The target was a DUF177 domain-containing protein from a Flavobacteriales bacterium, possibly just one domain of it: MDVLKPYRIPFRGLKEGIHQFEFRLDGAFFEEFENEELIDSSFSIDLELDKKPTFLELRFDFEGEFKTECDRCMEDLTLPIEGSRDLIAKENGDMDDEDIICIGMNDTEVDLSRVFYEAIVIALPLKRAHEESDCDPEVLNDLDTYSRSDSEEMDPRWEALKKLK

The starting binder was a 119-residue nanobody: QVQLVESGGGLVQPGGSLRLSCAASGSLSEMNIVGWYRQAPGEQRESVASMTSDGRTNYADSVKGRFTISRDNAKNTVALQMNSLKPEDTAVYYCHAKRELDPVGIRYWGQGTQVTVSS

A model of the two together, with the target as the first chain:
């Protein structure tokens, strides 16, 4: 079954003017993009599609909760995420323009799944930690103990982050 | 594709009544929620009354006891009976419907009808 099909919007039957859609994105959506980091997270998107004679104007806002682990104490962490995008979908658009979705002459749908996914990924914070007062003191104390004995070695997770830059 | 068209707005004196009606080009029985919003000049659009598909209603505190939402699926209409109108009820009233097709929801809006309550 094509999990991403609902995120392709049939626009041929729409009248010119404004149309409003809401989308929910959960683990099934993010699994299709092979993103294990977002599997436990969920987002909602409010989309405004303004159908013009020869192109579509697309504006959307998203909000959700990013469920992950605190980098400091390793306990569960939930971070609020929000953002917005403005885009145009048209024929023969510049494929290098990040604000343009190219649509074919015979297309009847516009696929927004990748655009939604990428907007959320870009909005994720680099720092993933509780405020210090919200971390479990016993976990922090245990980390301090092991940290003193391992102070000269890098955490393998930080090694991987350095390579991503 | 569903179109919503409001009627019944107009000018009325304080304490008067109006009945707004909203006709739909598509089936309202497929909508998960139908309702009415209003917007006064310079203000944000606010929910006035809503009804779920199983008939549960919700009203803004400012209109409770004065306004009644009703739905007639056979006539494919939703109505708002407005009694004991006050000058602060002056606004453009919009018919609203939402269809849930999980994971997608589609919102439909009417063009609006003016209600003016003048003292």
């Amino acid at each position: 079954m094509d999990v991403l099909k609902p995120y392709r919007i049939p626009f041929r039957g729409l009248k010119e003017g404004i149309h409003q859609f809401e989308f929910r994105l959960d683990g099934a959506f993010f699994e299709e993009f092979e993103n294990e980091e977002l599997i436990d997270s969920s987002f909602s998107i409010d989309l405004e599609l303004d159908k013009k004679p020869t192109f579509l104007e697309l504006r959307f806002d998203f909000e959700g909760e990013f469920k992950t682990e605190c980098d400091r104490c390793m306990e569960d962490l939930t971070l609020p995420i929000e953002g917005s995008r403005d885009l145009i979908a048209k024929e023969n658009g510049d494929m290098d323009d990040e604000d343009i979705i190219c649509i074919g002459m015979n297309d009847t749908e516009v696929d927004l799944s990748r655009v939604f996914y990428e907007a959320i990924v870009i909005a994720l914070p680099l720092k993933r930690a509780h405020e210090e007062s919200d971390c479990d003191p016993e976990v922090l104390n245990d980390l301090d103990t092991y940290s003193r004995s391992d102070s000269e070695e890098m955490d393998p997770r930080w090694e991987a982050l350095k390579k991503l830059k | 594709q569903v179109q919503l068209v409001e009627s019944g707005g107009g000018l009325v004196q304080p304490g008067g009544s109006l009945r707004l009606s909203c006709a739909a080009s598509g089936s309202l029985s497929e909508m998960n929620i139908v309702g009415w919003y209003r917007q006064a000049p310079g203000e944000q659009r606010e929910s006035v009354a809503s009804m779920t598909s199983d008939g549960r209603t919700n009203y803004a505190d400012s209109v409770k006891g004065r306004f009644t939402i009703s739905r007639d699926n056979a006539k494919n209409t939703v109505a708002l009976q407005m009694n004991s109108l006050k000058p602060e009820d002056t606004a453009v009233y919009y018919c609203h419907a939402k269809r849930e097709l999980d994971p997608v929801g589609i919102r439909y809006w009417g063009q609006g009808t003016q209600v003016t309550v003048s003292s």

The site centred on a target strand running from His19 to Arg24, flanked by Pro6 and Tyr7 in a helix and Gly13 and Leu14 in a loop. The nanobody's CDR3 loop lay along that strand, making backbone hydrogen bonds to Gln20, Glu22 and Arg24. Residues are numbered sequentially along each chain, without an antibody numbering scheme. All structures and outcomes here came from computation, and none was measured by experiment.

The first candidate put alanine in place of Gly105, a CDR3 residue whose backbone hydrogen-bonded to the target's Glu22. This variant gained predicted affinity and became the running best. The hydrogen bond stayed, and the binder's Glu100 no longer sat close to the like-charged Glu22. Relief of that repulsion may have helped, as may alanine's stiffer backbone.

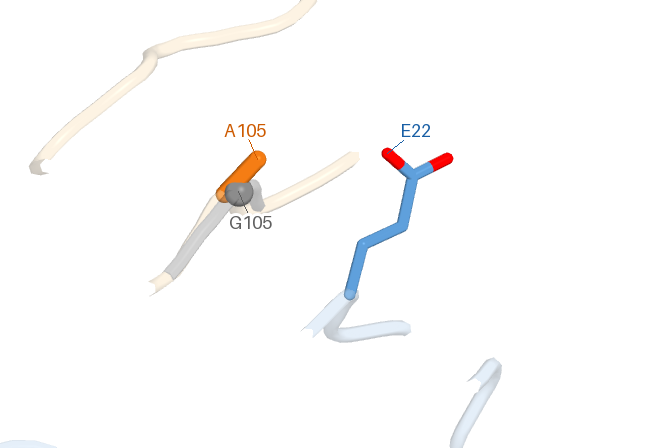
Alanine in place of Gly105 beside target Glu22, with the old side chain gray, the new one orange and the target blue. The close-ups each come from a single predicted structure, whose polar contacts are dashed; the text follows the consensus of the predictions, so the two can differ.

Next came phenylalanine in place of Val104, which rested against the target's Pro6 and Phe23. The computed verdict was strongly detrimental. The variant could not be placed reliably on the target, so its contacts were unknown, but an aromatic ring may have been too bulky for the space.

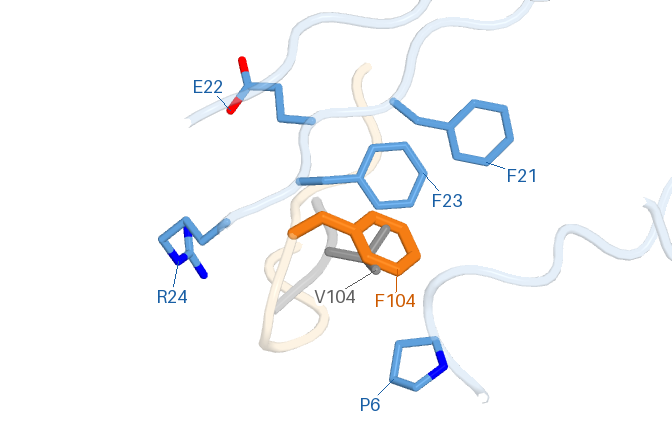
Phenylalanine in place of Val104, laid onto the earlier pose near target Pro6, Phe21 and Phe23.

A subtler substitution put isoleucine in place of the same Val104, between target Pro6 and Phe23. The predicted consequence was much weaker binding, again without a trustworthy pose. Isoleucine is only one carbon larger than valine, which suggested a very close fit here.

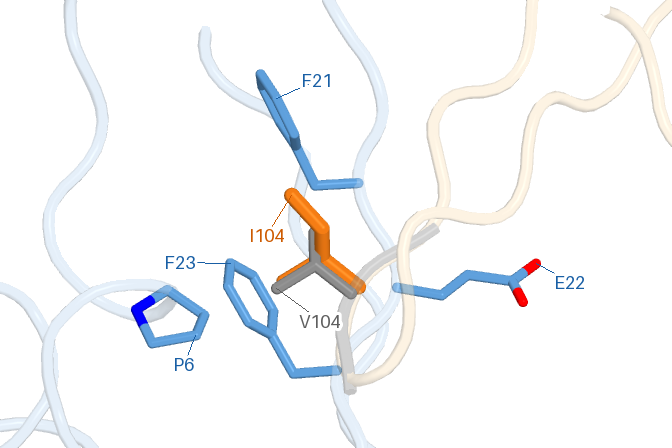
Isoleucine in place of Val104, with target Pro6, Phe21, Glu22 and Phe23.

Tryptophan was then tried in place of Pro103, which touched the target's Pro6, Tyr7 and Arg24 and made a backbone hydrogen bond to Arg24. Predicted binding fell far below the running best. No dependable complex emerged, perhaps because the large, rigid indole could not fit where proline's small ring had been.

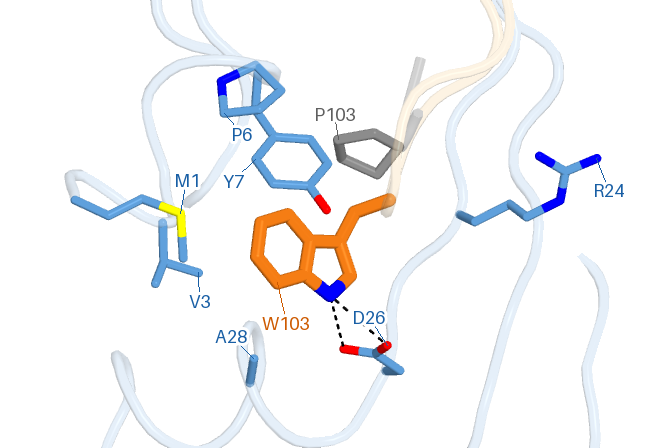
Tryptophan in place of Pro103, with target residues including Pro6, Tyr7 and Arg24.

Another candidate had arginine in place of Lys98, the CDR3 residue that formed a salt bridge with target Glu22. It lost predicted affinity. Arginine kept the bridge but came near the target's positively charged Arg24, while the binder's Arg107 gained a bridge to target Asp46. Repulsion from Arg24 was a possible cost, though these mixed changes did not settle the cause.

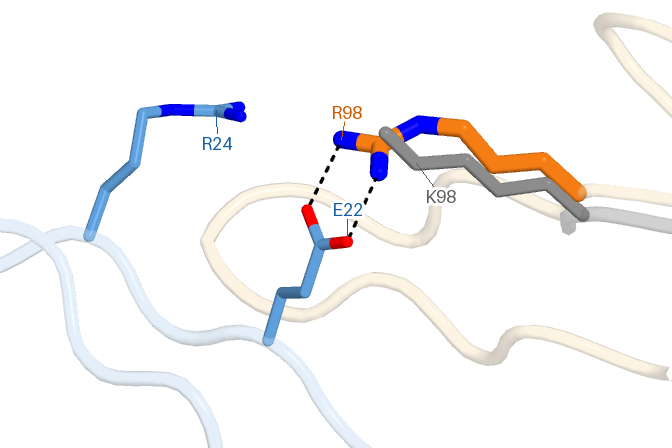
Arginine in place of Lys98, with target Glu22 and Arg24.

Two substitutions then arrived together: serine in place of Asp102, which by now only grazed target Arg24, and valine in place of Ile106, which lay against target Phe21. The pair was judged highly detrimental to predicted binding. The pose became uncertain. Losing a negative charge near Arg24 or some nonpolar surface against Phe21 could each have mattered, and the two could not be separated.

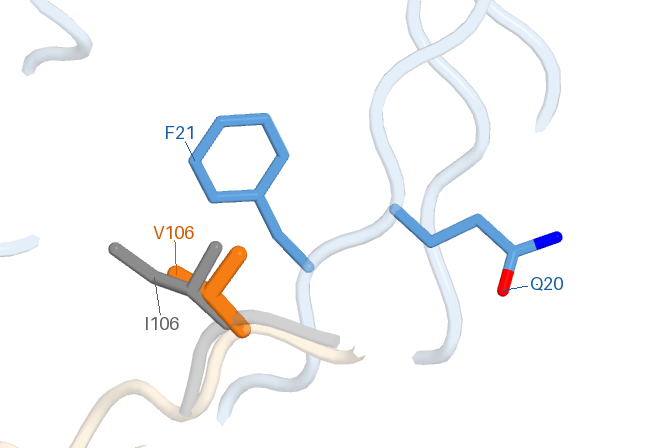
Valine in place of Ile106, with target Gln20 and Phe21.

Phenylalanine followed in place of Pro103, the binder's contact with target Pro6, Tyr7 and Arg24. Binding was predicted to weaken greatly. As with tryptophan, no reliable placement was found, consistent with a position poorly suited to aromatic rings.

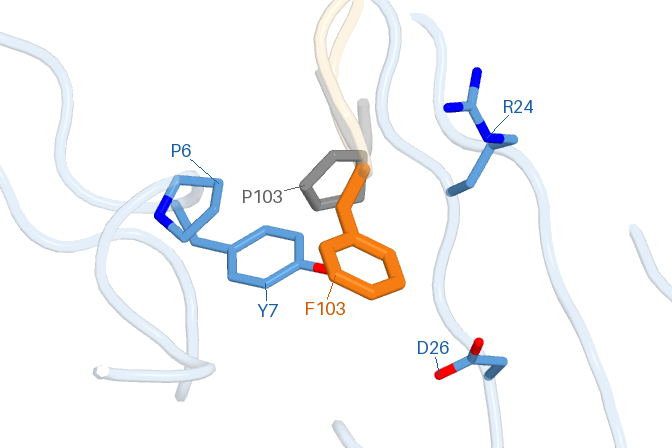
Phenylalanine in place of Pro103, with target Pro6, Tyr7, Arg24 and Asp26.

The next candidate put histidine in place of Arg107, which made a backbone hydrogen bond to target Gln20 and a salt bridge with target Glu22. The result was a predicted gain, and the histidine was carried forward alongside Ala105. It kept the backbone bond, lay against both Gln20 and Glu22, and hydrogen-bonded to Glu22. A compact ring fitted against two neighbours apparently offered more than a flexible, exposed salt bridge, especially with the binder's Lys98 already pairing with Glu22.

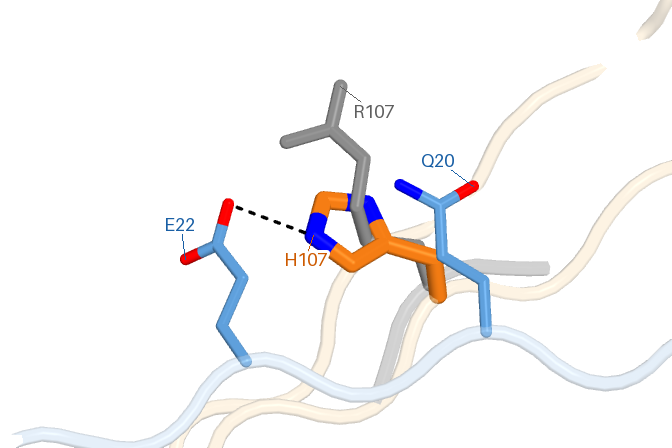
Histidine in place of Arg107, with target Gln20 and Glu22.

On this new running best, methionine went in place of Pro103, which still touched target Pro6, Tyr7 and Arg24. The variant kept about the same predicted affinity and was not adopted. Methionine retained Pro6, Arg24 and the backbone bond but lost Tyr7, while the binder's Val104 traded its contact with target Pro6 for one with Phe21. A flexible nonpolar chain could probably adapt where a stiff aromatic ring could not.

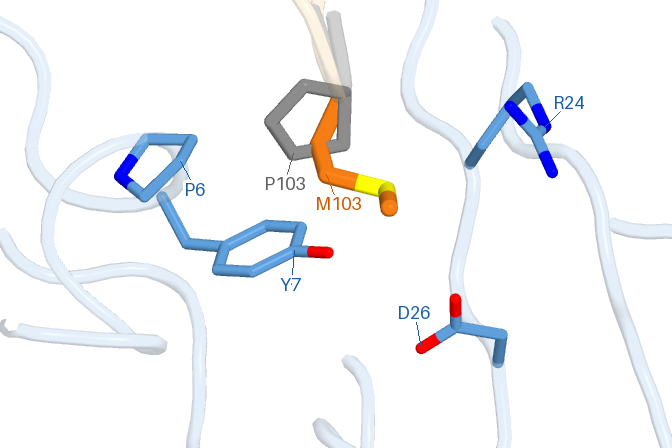
Methionine in place of Pro103, with target Pro6, Tyr7, Arg24 and Asp26.

Methionine in place of Pro103 was then combined with arginine in place of Lys98, changing both the contact with target Pro6, Tyr7 and Arg24 and the partner of target Glu22. The computed verdict was inconsequential, and the running best stood. Arg98 bridged to Glu22, and methionine again held Pro6 and Arg24 without Tyr7. The binder's Val104 picked up target Phe21, while its Asp102 lost a salt bridge to Arg24. Since methionine alone had fared similarly, arginine seemed to make little difference in this setting.

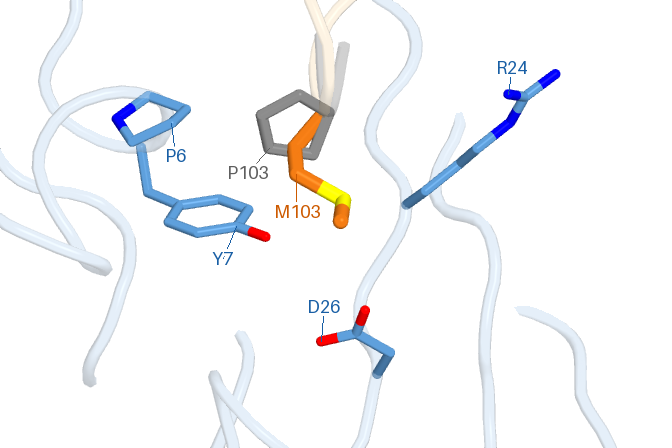
Methionine in place of Pro103 in the double variant, with target Pro6, Tyr7, Arg24 and Asp26.

Valine was next in place of Pro103, at the same spot beside target Pro6, Tyr7 and Arg24. Predicted binding was preserved, and proline stayed in the running best. Valine reproduced all of proline's contacts, and the binder's Asp102 added a hydrogen bond to Arg24 involving the backbone. Small nonpolar bulk therefore seemed sufficient, even without proline's ring.

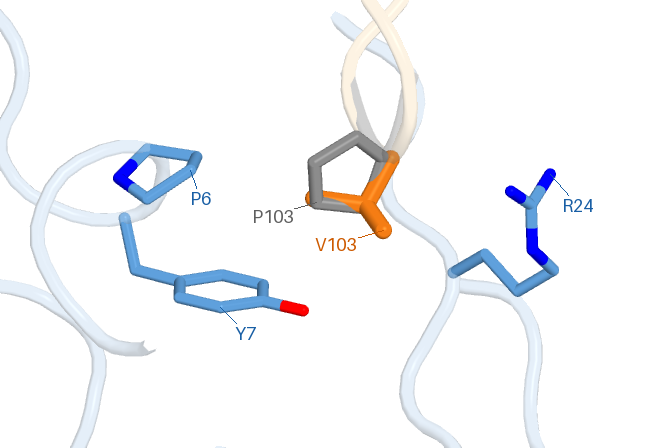
Valine in place of Pro103, with target Pro6, Tyr7 and Arg24.

Another pair put aspartate in place of Asn32, a CDR1 residue with no steady target contact, and arginine in place of Lys98, the partner of target Glu22. Modelled binding improved on the running best, and both substitutions were kept. Asp32 made no steady contact either, and Arg98 bridged to Glu22 while lying near target Arg24. The binder's Glu100 gained a salt bridge to Arg24, and its Gln3 lost contact with target Lys15. The new bridge and the extra negative charge may have offset the closeness of the two arginines, but neither substitution could be credited alone.

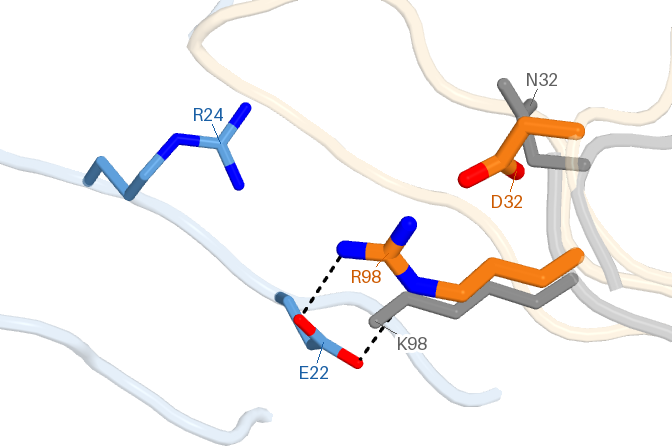
Arginine in place of Lys98 and aspartate in place of Asn32, with target Glu22 and Arg24.

Aspartate then went in place of Val104, which still sat against target Pro6 and Phe23. This variant lost a great deal of predicted affinity and could not be positioned with confidence. Burying a charge between nonpolar side chains is costly, so the spot appeared to be selective about polarity as well as size.

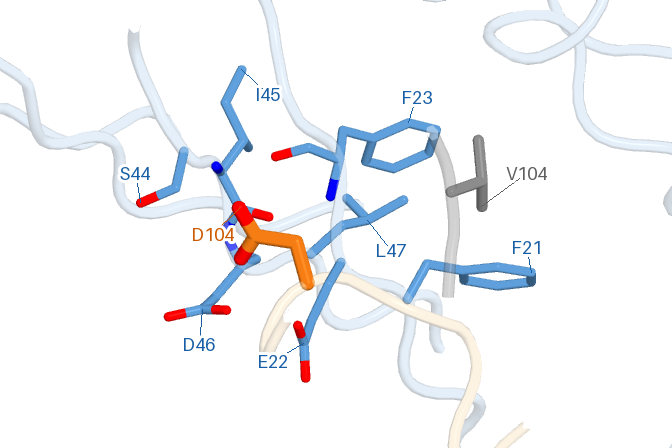
Aspartate in place of Val104, laid onto the earlier pose near target residues including Phe21, Phe23 and Asp46.

Phenylalanine in place of Pro103 returned on the updated running best, where proline still met target Pro6, Tyr7 and Arg24. The verdict was strongly detrimental to computed binding. This time a pose was available: the ring touched Pro6, Arg24 and Asp26 and the backbone bond held, but the Tyr7 contact and the salt bridge from the binder's Asp102 to Arg24 were gone. A methionine variant had tolerated both losses, so the ring's rigid bulk was the likelier problem.

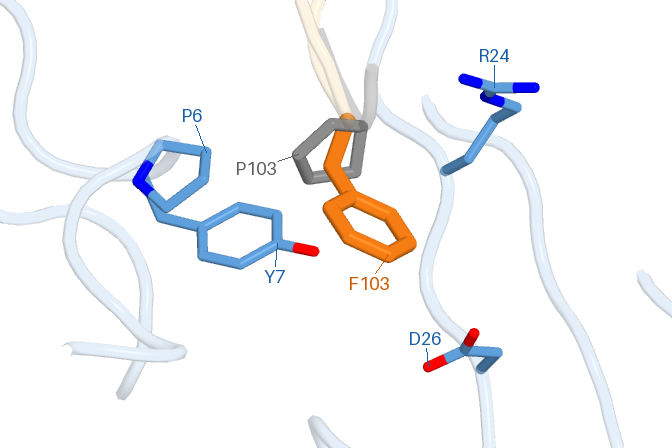
Phenylalanine in place of Pro103 on the updated binder, with target Pro6, Tyr7, Arg24 and Asp26.

Threonine also took a turn in place of Pro103, against the same target trio of Pro6, Tyr7 and Arg24. The predicted consequence was greatly weakened binding. Threonine hydrogen-bonded to Tyr7 and kept its Arg24 contacts but lost Pro6. The binder's Asp102 lost its bridge to Arg24, and its Arg98 no longer lay near that residue. Valine has nearly the same shape and had been tolerated in an earlier background, suggesting that a hydrogen bond was a poor exchange for nonpolar contact with Pro6.

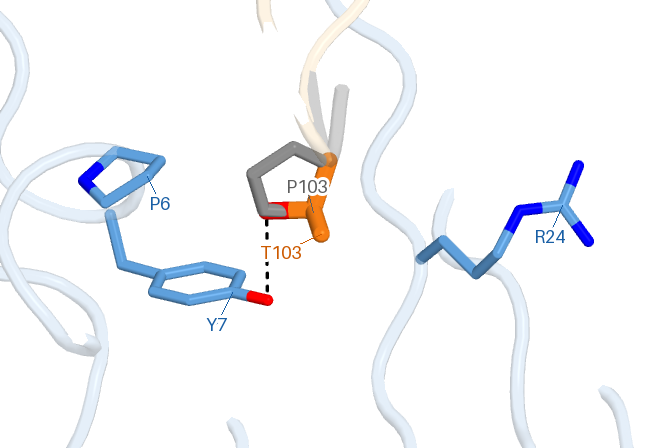
Threonine in place of Pro103, with target Pro6, Tyr7 and Arg24.

The following candidate restored two starting residues: lysine in place of Arg98, which bridged to target Glu22 near Arg24, and arginine in place of His107, which lay against target Gln20 and Glu22. The result was a large predicted loss relative to the running best. Both restored residues formed salt bridges with Glu22, and the backbone bond to Gln20 survived, but histidine's snug contact with Gln20 was gone. That fitted the earlier preference for histidine, although the blame could not be divided between the two substitutions.

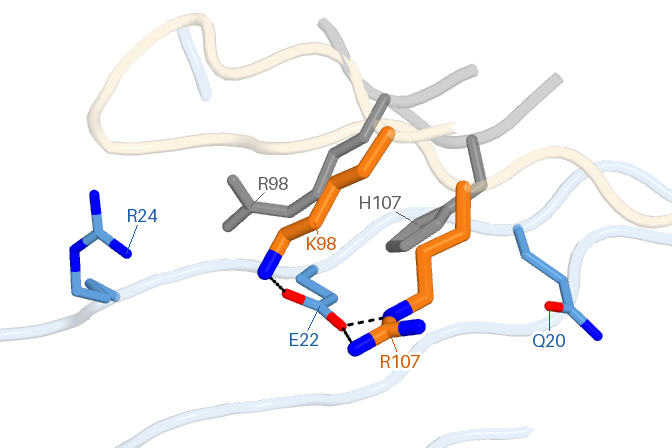
Arginine in place of His107 and lysine in place of Arg98, with target Gln20, Glu22 and Arg24.

Lysine in place of Arg98 was also paired with serine in place of Ala105. The arginine had bridged to target Glu22, and the alanine had both touched Glu22 and bonded to its backbone. This variant lost predicted affinity. Lysine hardly reached Glu22 and serine kept only the backbone bond, while the binder's Gln3 gained contact and a hydrogen bond with target Lys15. A looser hold on Glu22 was the likely cost, and either substitution could have contributed.

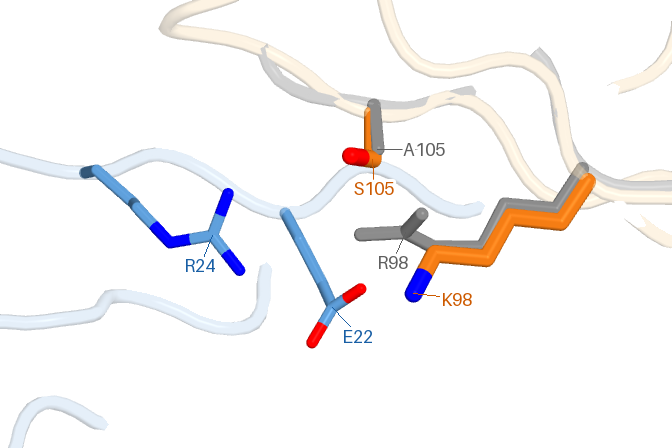
Serine in place of Ala105 and lysine in place of Arg98, with target Glu22 and Arg24.

Leucine was tried in place of Ile106, the binder's contact with target Phe21. The computed verdict was heavily detrimental. Leucine still lay against Phe21, so the contacts did not explain the drop. Isoleucine branches next to the backbone and favors an extended strand more than leucine does, which may have mattered.

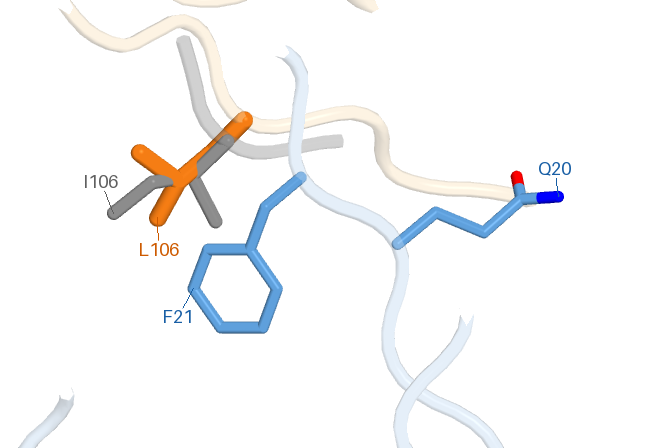
Leucine in place of Ile106, with target Gln20 and Phe21.

The overall best design carried aspartate in place of Asn32, arginine in place of Lys98, alanine in place of Gly105 and histidine in place of Arg107. Its interface was modelled with confidence, and it was predicted to bind far better than the starting nanobody.

Its sequence was: QVQLVESGGGLVQPGGSLRLSCAASGSLSEMDIVGWYRQAPGEQRESVASMTSDGRTNYADSVKGRFTISRDNAKNTVALQMNSLKPEDTAVYYCHARRELDPVAIHYWGQGTQVTVSS

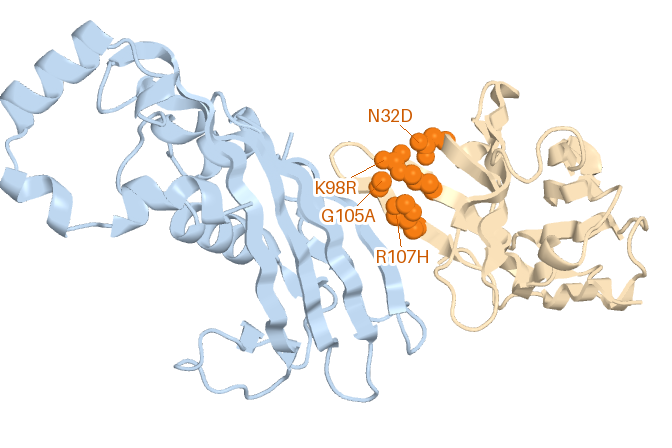
The final complex, with the target pale blue, the binder pale orange and the side chains that differ from the start as orange spheres.

For this target, the predictions favor a CDR3 that runs along the exposed strand, with binder positions 103, 105 and 107 making backbone hydrogen bonds to target Arg24, Glu22 and Gln20. The nonpolar core of the interface calls for a close fit. Binder position 103 suits proline, valine or methionine against target Pro6, but not an aromatic ring or threonine. Position 104 favors valine against target Pro6 and Phe23, with larger or charged replacements best avoided, and position 106 favors isoleucine over leucine against target Phe21.

On the polar side, the predictions favor alanine over glycine at binder position 105 and histidine over arginine at 107. A positive residue at 98 pairs with target Glu22, though arginine came out ahead only in the company of Asp32 and His107. In the best model, the binder's Glu100 and Asp102 met target Arg24 and its framework Trp109 hydrogen-bonded to target Gln20, but none of these three was tested alone. Above all, the predictions favor small, well-fitted side chains along the strand, and warn against assuming that a similar-looking hydrophobic residue will serve equally well.